# Designing a nanobody against ParM

The target is the bacterial chromosome segregation protein ParM, possibly just one domain of it: MRLSGVQKDVLFVLYGLAERQLAGPFPAMQLFSILNKGRLQPVADTNFRRSCHTLNRHGLLSKYRDNQSLMLAFGLTEAGLEIAREVYHKRLTEME

The starting binder is a nanobody (VHH): QVQLVESGGGLVQAGGSLRLSCAASGSNLRILVMGWYRQAPGKQRDFLAVIEDLLFTDYADSVKGRFTISRDNAKNTAYLQMNSLKVEDTAVYYCAALSGDDDEEPYWGQGTQVTVSS

Predicted structure:
């Protein structure tokens, strides 16, 4: 499976939260805010949402829609956690 | 600010079809998500369908295969095509929308009555 840069960014953010014992699911708008924090060129919200839905379609994210609002949330699946771990640690070694 | 206006409700026989519309208007309008809910007397408001960016739709199990959500982004309008209607589909149908701002609370329409007779 080939992952786009934005898809890897989503997995990176979610894995980092899981490492801090903040497991999902997380509201999409919260993830979007975290992903874009401090960026010179922010990811567009439509590209972010498309990337989350693609990851969900591939079984790497679970999806939850609130029954009383349009709130959408995502979390890592077991398969997503394994791939996110690889993405996360690869990026940390490249920063060193 | 966003205003939502539903239309297309009415009386229909069981097995029939209706198409609901929800037009969004306002200043600086950027609608990310549009959806449909319904509420029967004495019940909680139930999720029916949602559409994001023309490509991503979800449906409640109770309407999957019978209802189809679509949208026209140029008109900021969502549609709900309802086929094979049943008496239990009788309810007030509400449109909801999320804007592109940091506001996580949806805008709601006033509702349109759908009554399905046997």
């Amino acid at each position: 499976m080939r992952l786009s840069g934005v898809q890897k960014d989503v997995l990176f953010v979610l894995y980092g939260l899981a490492e801090r014992q903040l497991a999902g699911p997380f509201p999409a708008m919260q993830l979007f805010s975290i992903l874009n924090k401090g960026r010179l060129q922010p990811v567009a919200d439509t590209n972010f949402r498309r990337s989350c839905h693609t990851l969900n379609r591939h079984g790497l994210l679970s999806k939850y829609r609130d029954n009383q609002s349009l709130m959408l949330a995502f979390g890592l699946t077991e398969a997503g956690l394994e791939i996110a771990r690889e993405v996360y640690h690869k990026r940390l070694t490249e920063m060193e | 600010q966003v205003q939502l206006v539903e239309s297309g409700g009415g009386l229909v026989q069981a097995g029939g079809s209706l198409r609901l519309s929800c037009a969004a208007s306002g200043s600086n309008l950027r609608i990310l998500v549009m959806g449909w809910y319904r509420q029967a007397p004495g019940k909680q408001r139930d999720f029916l369908a949602v559409i994001e960016d023309l490509l991503f739709t979800d449906y409640a199990d109770s309407v999957k295969g019978r209802f189809t959500i679509s949208r026209d982004n140029a008109k900021n309008t969502a549609y709900l095509q309802m086929n094979s209607l049943k008496v239990e589909d009788t309810a007030v149908y509400y449109c909801a929308a999320l804007s592109g701002d940091d506001d996580e609370e949806p805008y709601w329409g006033q509702g349109t009555q759908v009554t399905v007779s046997s």

The site has a helical part, including the target's D45, R49, R50 and H53, and a loop running from R65 to L72, with K63 on a strand just before it. At the start, the binder's CDR2 meets the basic residues and H53, while its R30, in CDR1, pairs with the target's D45. Framework and CDR3 residues gather around the target's Q68, S69 and L70.

Numbering is sequential along each chain and follows no antibody scheme. All structures and outcomes here are computed, not measured, so real binding may differ. Each mutant is made from, and compared with, the current lead, beginning with the starting nanobody.

## CDR2 acids and the CDR3 base

What happens when E52V and D53E in CDR2 are combined with A96T in CDR3?

Result: This mutant is a far poorer predicted binder. In the current lead, the binder's E52 forms salt bridges with the target's R49 and R65 and a hydrogen bond to H53. The binder's D53 pairs with the target's R50, and its A96 rests against L70. The mutant has no reliable placement on the target. Valine cannot make E52's polar bonds, a plausible cause, but the changes are not separated.

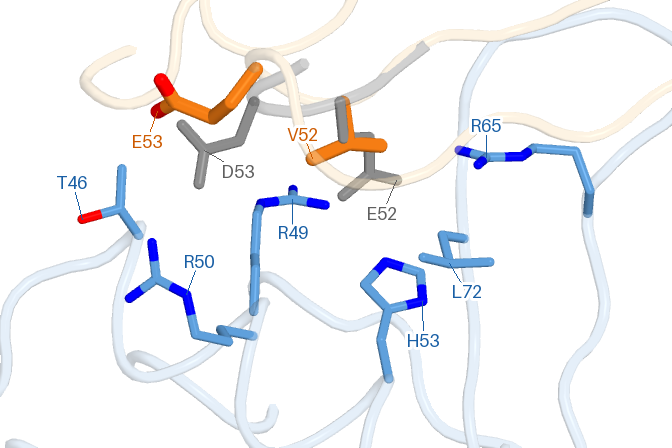
E52V and D53E laid onto the earlier pose near the target's R49, R50, H53 and R65, with old side chains gray, new ones orange and target residues blue. Here and below, any dashes link polar atoms that lie close in one sampled model; some don't hold up in repeat predictions, and the text doesn't count them.

How does P106Q, at the base of CDR3, compare?

Result: It is predicted to be beneficial and becomes the current lead. Proline lay against the target's S69. Glutamine lies against both S69 and L70 and hydrogen-bonds to the backbone of Q68 and L70. Its amide probably helps by holding the loop's main chain, which proline's side chain cannot do. Elsewhere, the binder's R45 gains a hydrogen bond to the target's Q68, V50 reaches L70, and L98 reaches M71.

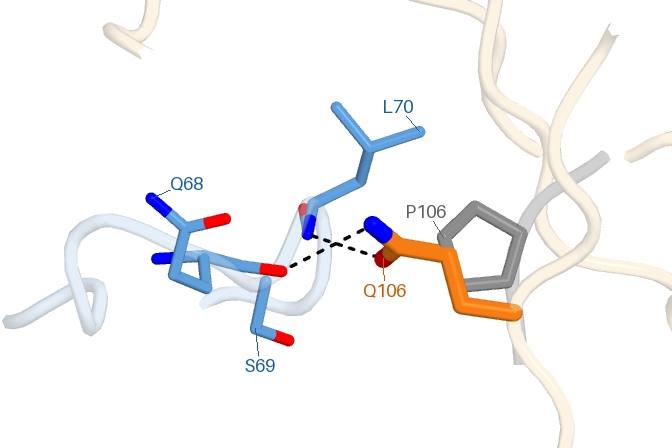
P106Q beside the target's Q68, S69 and L70.

## CDR1 and its neighbors

What of R30H and G35S in CDR1, together with G100L in CDR3?

Result: The mutant is much less likely to bind, by the model. The binder's R30 had a salt bridge with the target's D45, G35 only grazed L70, and G100 had no lasting contact. Now no dependable pose emerges. A shorter, mostly neutral histidine may lose the charge pair, and replacing glycines may cause crowding, but no one change can be blamed.

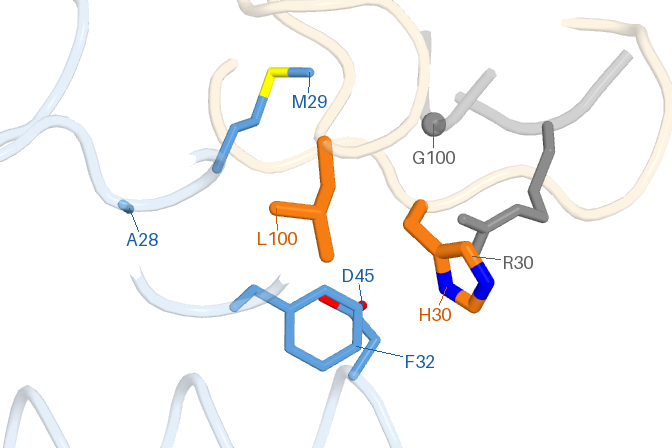
G100L and R30H with the target's A28, M29, F32 and D45.

Where do V33F in CDR1 and F56V and D58S in CDR2 take the design?

Result: Together they underperform badly in silico. The binder's V33 sat against the target's L70, F56 covered R50 and H53, and D58 brushed R65. With a ring added in one place, a ring removed in another and a charge gone, the complex cannot be modelled with confidence. Which change matters remains open.

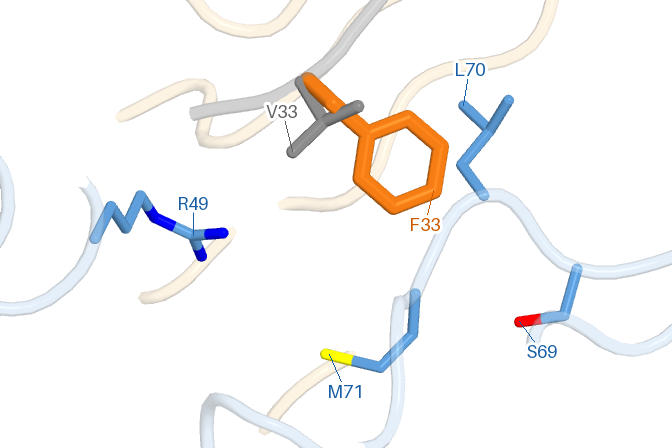
V33F laid onto the earlier pose, near the target's R49, S69, L70 and M71.

And V33A on its own?

Result: It is predicted to be neutral, and the current lead stays. Alanine still meets the target's L70, as valine did, and the binder's E104 picks up a contact with M71. Valine's extra methyl groups seem to contribute little here.

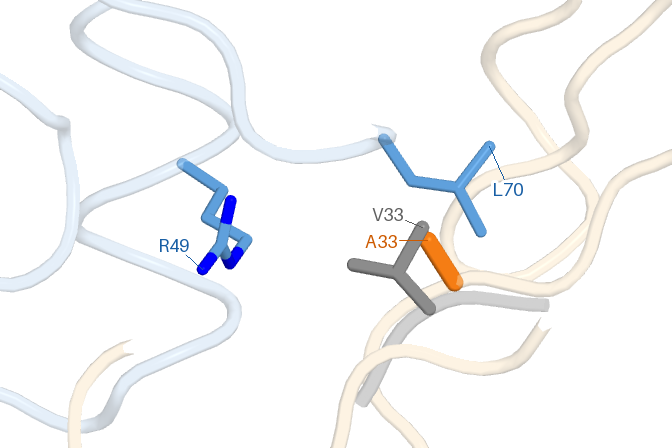
V33A next to the target's R49 and L70.

## Positions 52 and 35 and the surrounding face

What does E52L do in CDR2?

Result: The change is predicted to be strongly deleterious. In the current lead, the binder's E52 pairs with the target's R49 and both hydrogen-bonds to and lies against H53. Leucine offers similar bulk with neither charge nor a hydrogen-bond acceptor, and no trustworthy pose is found. Filling the space is apparently not enough.

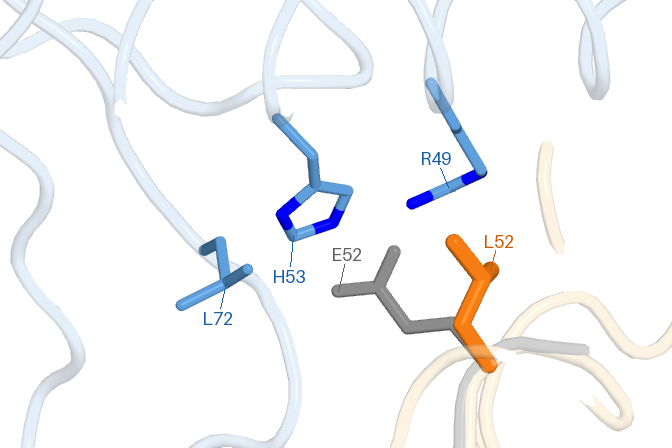
E52L laid onto the earlier pose, facing the target's R49, H53 and L72.

How is G35F, at the end of CDR1, received?

Result: It yields a far poorer predicted binder. The binder's G35 is only just in touch with the target's L70, and with phenylalanine there the model finds no settled arrangement. A faint contact need not mean spare room: the ring may occupy space that L70 needs, or disturb the nanobody itself.

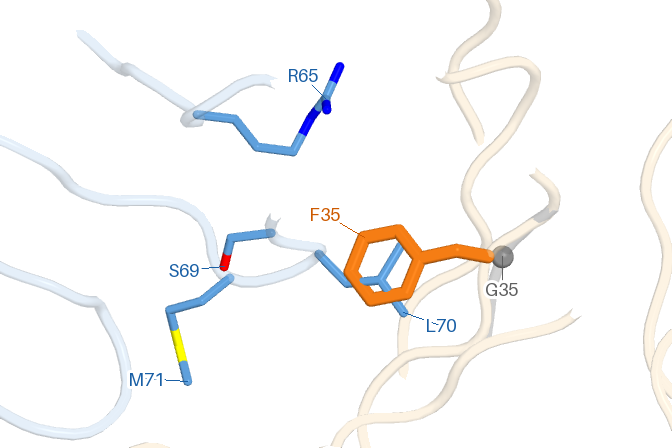
G35F laid onto the earlier pose, with the target's R65, S69, L70 and M71.

What about E52Q, which swaps an acid for its amide?

Result: By the model, binding becomes far less likely. Glutamine keeps glutamate's shape and could in principle hydrogen-bond to the target's H53, but it cannot form a salt bridge with R49. The binder again has no convincing placement, which points to the negative charge as the important feature.

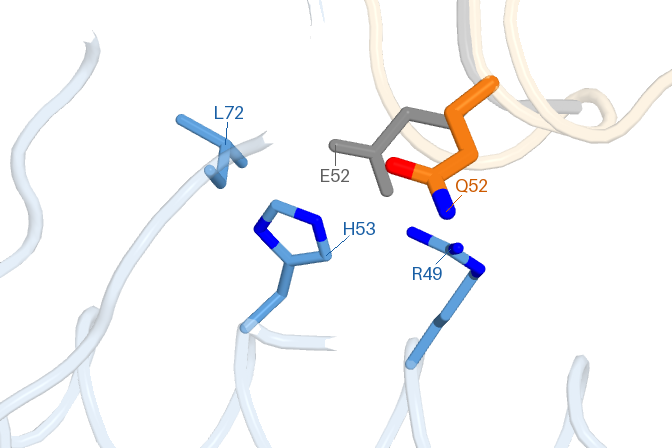
E52Q laid onto the earlier pose, near the target's R49, H53 and L72.

How does E52Q fare alongside V50I and F56L, all in CDR2?

Result: The combination underperforms the current lead in silico. The binder takes a different pose, in which Q52 and L56 have no consistent partners, so their predecessors' contacts with the target's R49, R50 and H53 are gone. I50 merely skims N67 and L70, whereas V50 sat against L70. The contacts do not explain why the loss is milder than with E52Q alone.

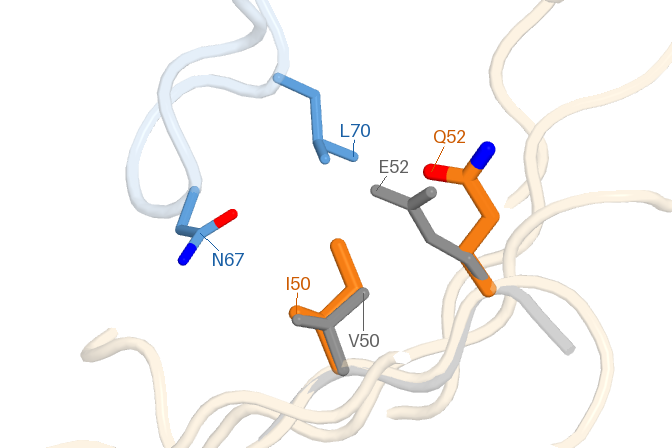
E52Q and V50I near the target's N67 and L70, with the old binder laid onto the new pose.

What follows from E52S and D58S in CDR2, plus G100D in CDR3?

Result: The set is predicted to be highly deleterious. Serines replace the binder's E52, partner of the target's R49 and H53, and D58, which lightly touched R65. No reliable pose remains. An acid added at position 100, previously without a regular partner, does not compensate. The loss of E52 could be sufficient, though it is not isolated here.

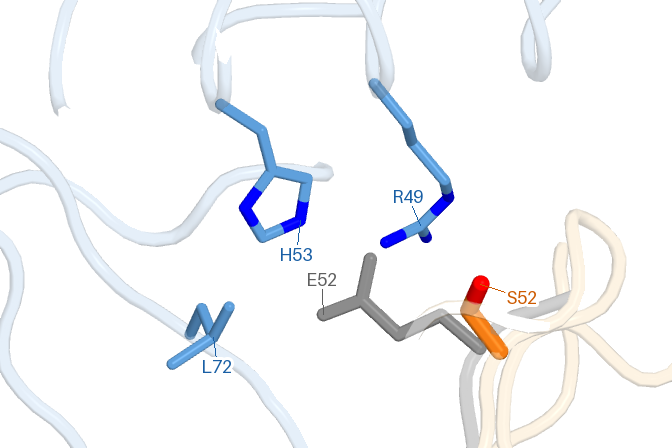
E52S laid onto the earlier pose, opposite the target's R49, H53 and L72.

How do E52Y in CDR2 and L98K and S99V in CDR3 behave together?

Result: They make a poorer predicted binder. The nanobody shifts to another patch of the target. Its Y52 lies on F12 instead of engaging R49 and H53. Its K98 hydrogen-bonds to the backbone of K90 and E94 and leans on R91 and M95, whereas L98 covered L70 and M71. Position 99 has no stable contact before or after. The new contacts apparently do not make up for those given up.

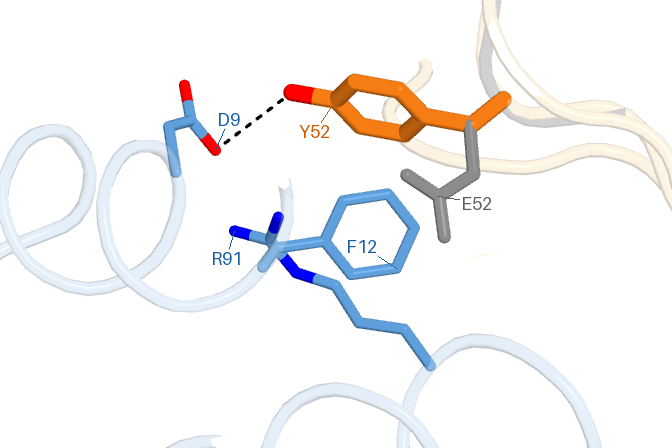
E52Y with the target's D9, F12 and R91, the old binder laid onto the new pose.

## Where CDR1 and CDR2 meet the target

What comes of L32I and V33A in CDR1, with F56Y in CDR2?

Result: The mutant outperforms the current lead in silico and replaces it, with all its changes carried forward. The binder's L32 lay against the target's D45, while I32 meets M29 and R49. A33 keeps the L70 contact. Y56 holds on to H53, trades R50 for L72, and hydrogen-bonds to K63, which phenylalanine's ring could not. The binder's L54 also gains the target's T46. V33A alone was predicted to be neutral, so the other changes are the likelier contributors, but the credit cannot be divided.

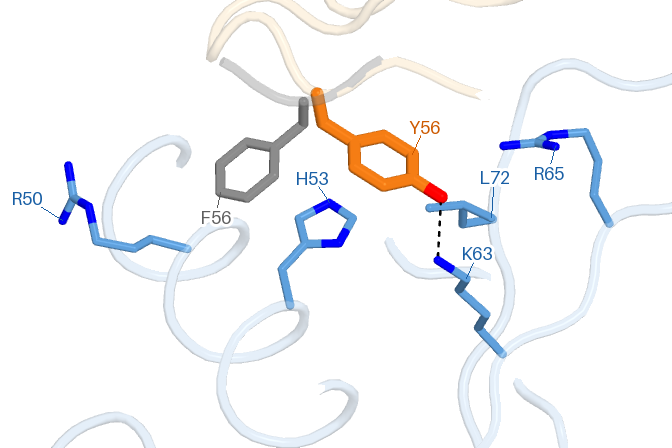
F56Y among the target's R50, H53, K63, R65 and L72.

From here, what does A33F do in CDR1?

Result: The mutant is a far better predicted binder and becomes the current lead. Alanine reached only the target's L70, but phenylalanine spreads across L70, M71 and L72, and the binder's F47 now meets L70 too. Burying this hydrophobic stretch probably outweighs the loss of the I32 contact with M29 and the Y56 hydrogen bond to K63.

Phenylalanine also stood here in the mutant that carried F56V and D58S. That poor showing may therefore reflect those companions, or the different background, rather than the ring itself.

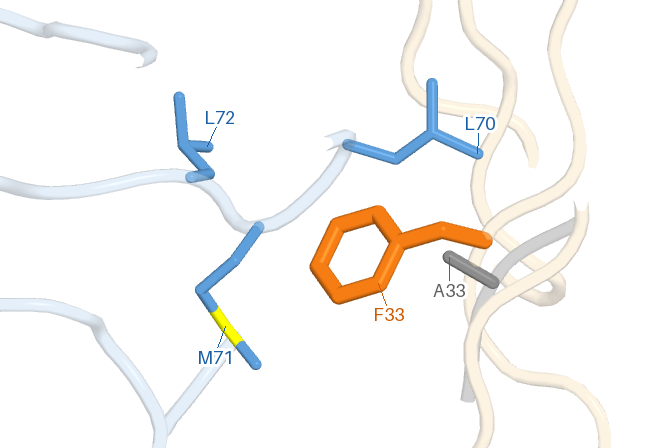
A33F against the target's L70, M71 and L72.

How does R30V, also in CDR1, turn out?

Result: Binding is less likely, by the model. The binder's arginine formed a salt bridge with the target's D45, and the short, uncharged valine finds no lasting partner. That pairing seems useful, although losing it costs less than the single changes at E52 did.

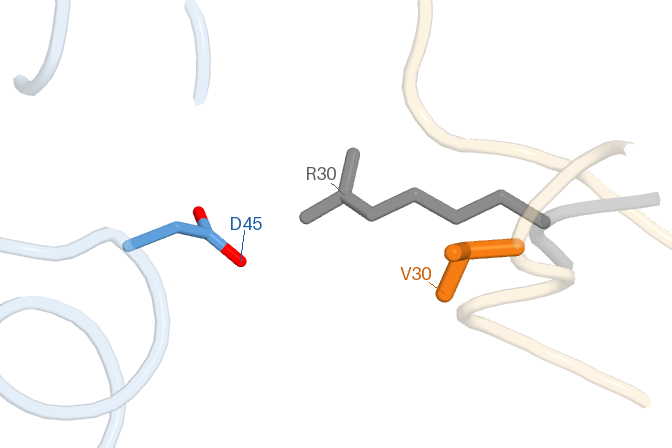
R30V near the target's D45.

What happens with E52Y alone in this background?

Result: It underperforms by a wide margin in silico. The binder's glutamate had engaged the target's R49 and H53. With tyrosine the pose changes, and the ring only brushes R65 and N67. Even with F33 present, an uncharged side chain seems unable to hold CDR2 in place.

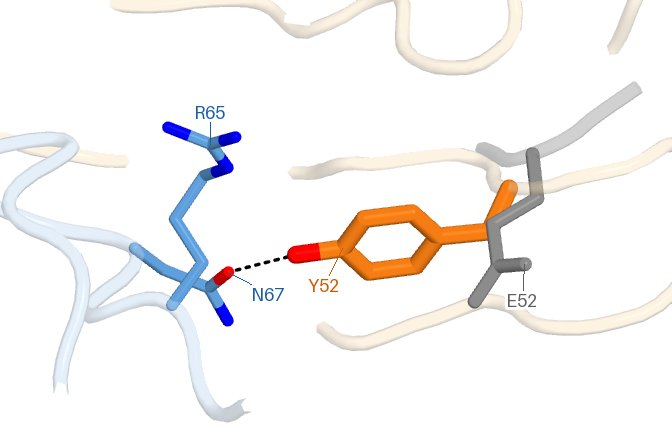
E52Y by the target's R65 and N67, with the old binder laid onto the new pose.

## CDR2 and the residues around the target's L70

What is the effect of D53L and Y56F in CDR2, with L98I in CDR3?

Result: The mutant is far less likely to bind, by the model. In the current lead, the binder's D53 pairs with the target's R49, Y56 rests on H53, and L98 covers L70 and M71. No credible pose survives. Earlier leads tolerated F56, so suspicion falls on the lost charge or the altered branching at position 98, though neither is tested alone.

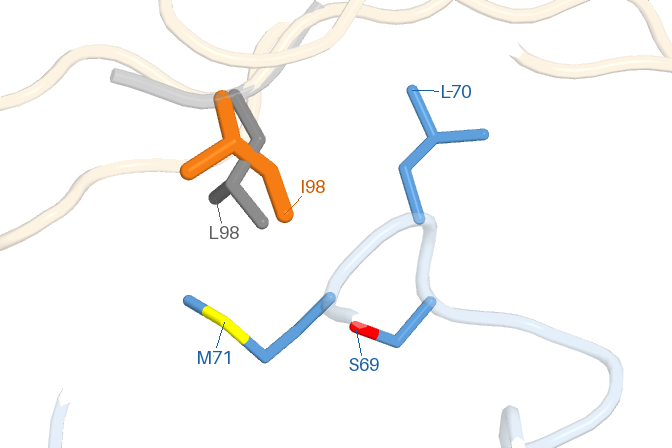
L98I laid onto the earlier pose, beside the target's S69, L70 and M71.

How does G35L in CDR1 compare?

Result: It is predicted to be severely deleterious. Glycine's slight touch on the target's L70 gives way to a complex that cannot be placed with any certainty. Mutants with serine, phenylalanine or leucine here all fare badly, the serine in company with other changes. This suggests that the position has little room for a side chain.

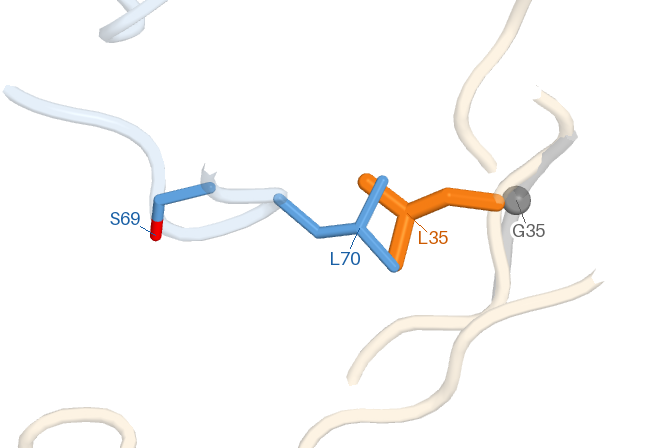
G35L laid onto the earlier pose, near the target's S69 and L70.

## What the target wants

The best design overall is the A33F mutant, which differs from the start by L32I, V33F, F56Y and P106Q. It is a far better predicted binder than the starting nanobody, with a confidently modelled interface: QVQLVESGGGLVQAGGSLRLSCAASGSNLRIIFMGWYRQAPGKQRDFLAVIEDLLYTDYADSVKGRFTISRDNAKNTAYLQMNSLKVEDTAVYYCAALSGDDDEEQYWGQGTQVTVSS

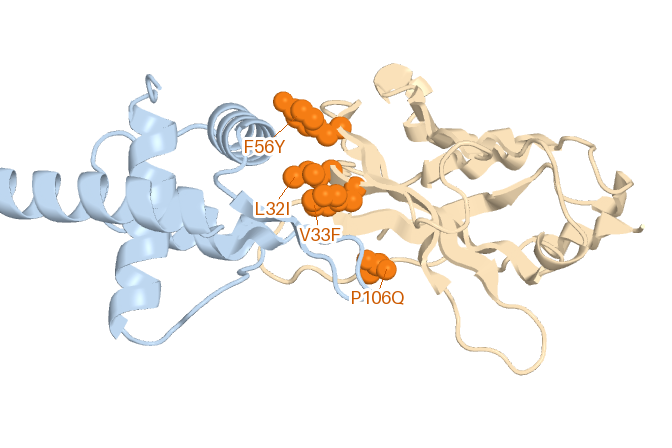
The final complex, with the target pale blue, the binder pale orange and side chains that differ from the start as orange spheres.

At the target's loop, the predictions favor hydrophobic cover with hydrogen bonds along the edge. The binder's F33 spans L70, M71 and L72, while Y37, F47, V50, A96 and L98 also surround L70. Glutamine at binder position 106 bonds to the loop's backbone, as do the framework's Y37 and R45.

At the helical part, the predictions favor complementary charges. Above all, keep the binder's E52 opposite the target's R49 and H53, since every mutant replacing it ranks lower. An arginine at position 30 suits the target's D45. The binder's D53 and D58 pair with R49 and R65 in the final model, and an aromatic ring at position 56 covers H53, but these positions are only changed in combinations, so the evidence is weaker.

The predictions argue against neutralizing E52, even with glutamine, against trading R30 for a small hydrophobic residue, and against adding bulk at G35. Near the target's L70, they favor a large ring at binder position 33 and no side chain at position 35.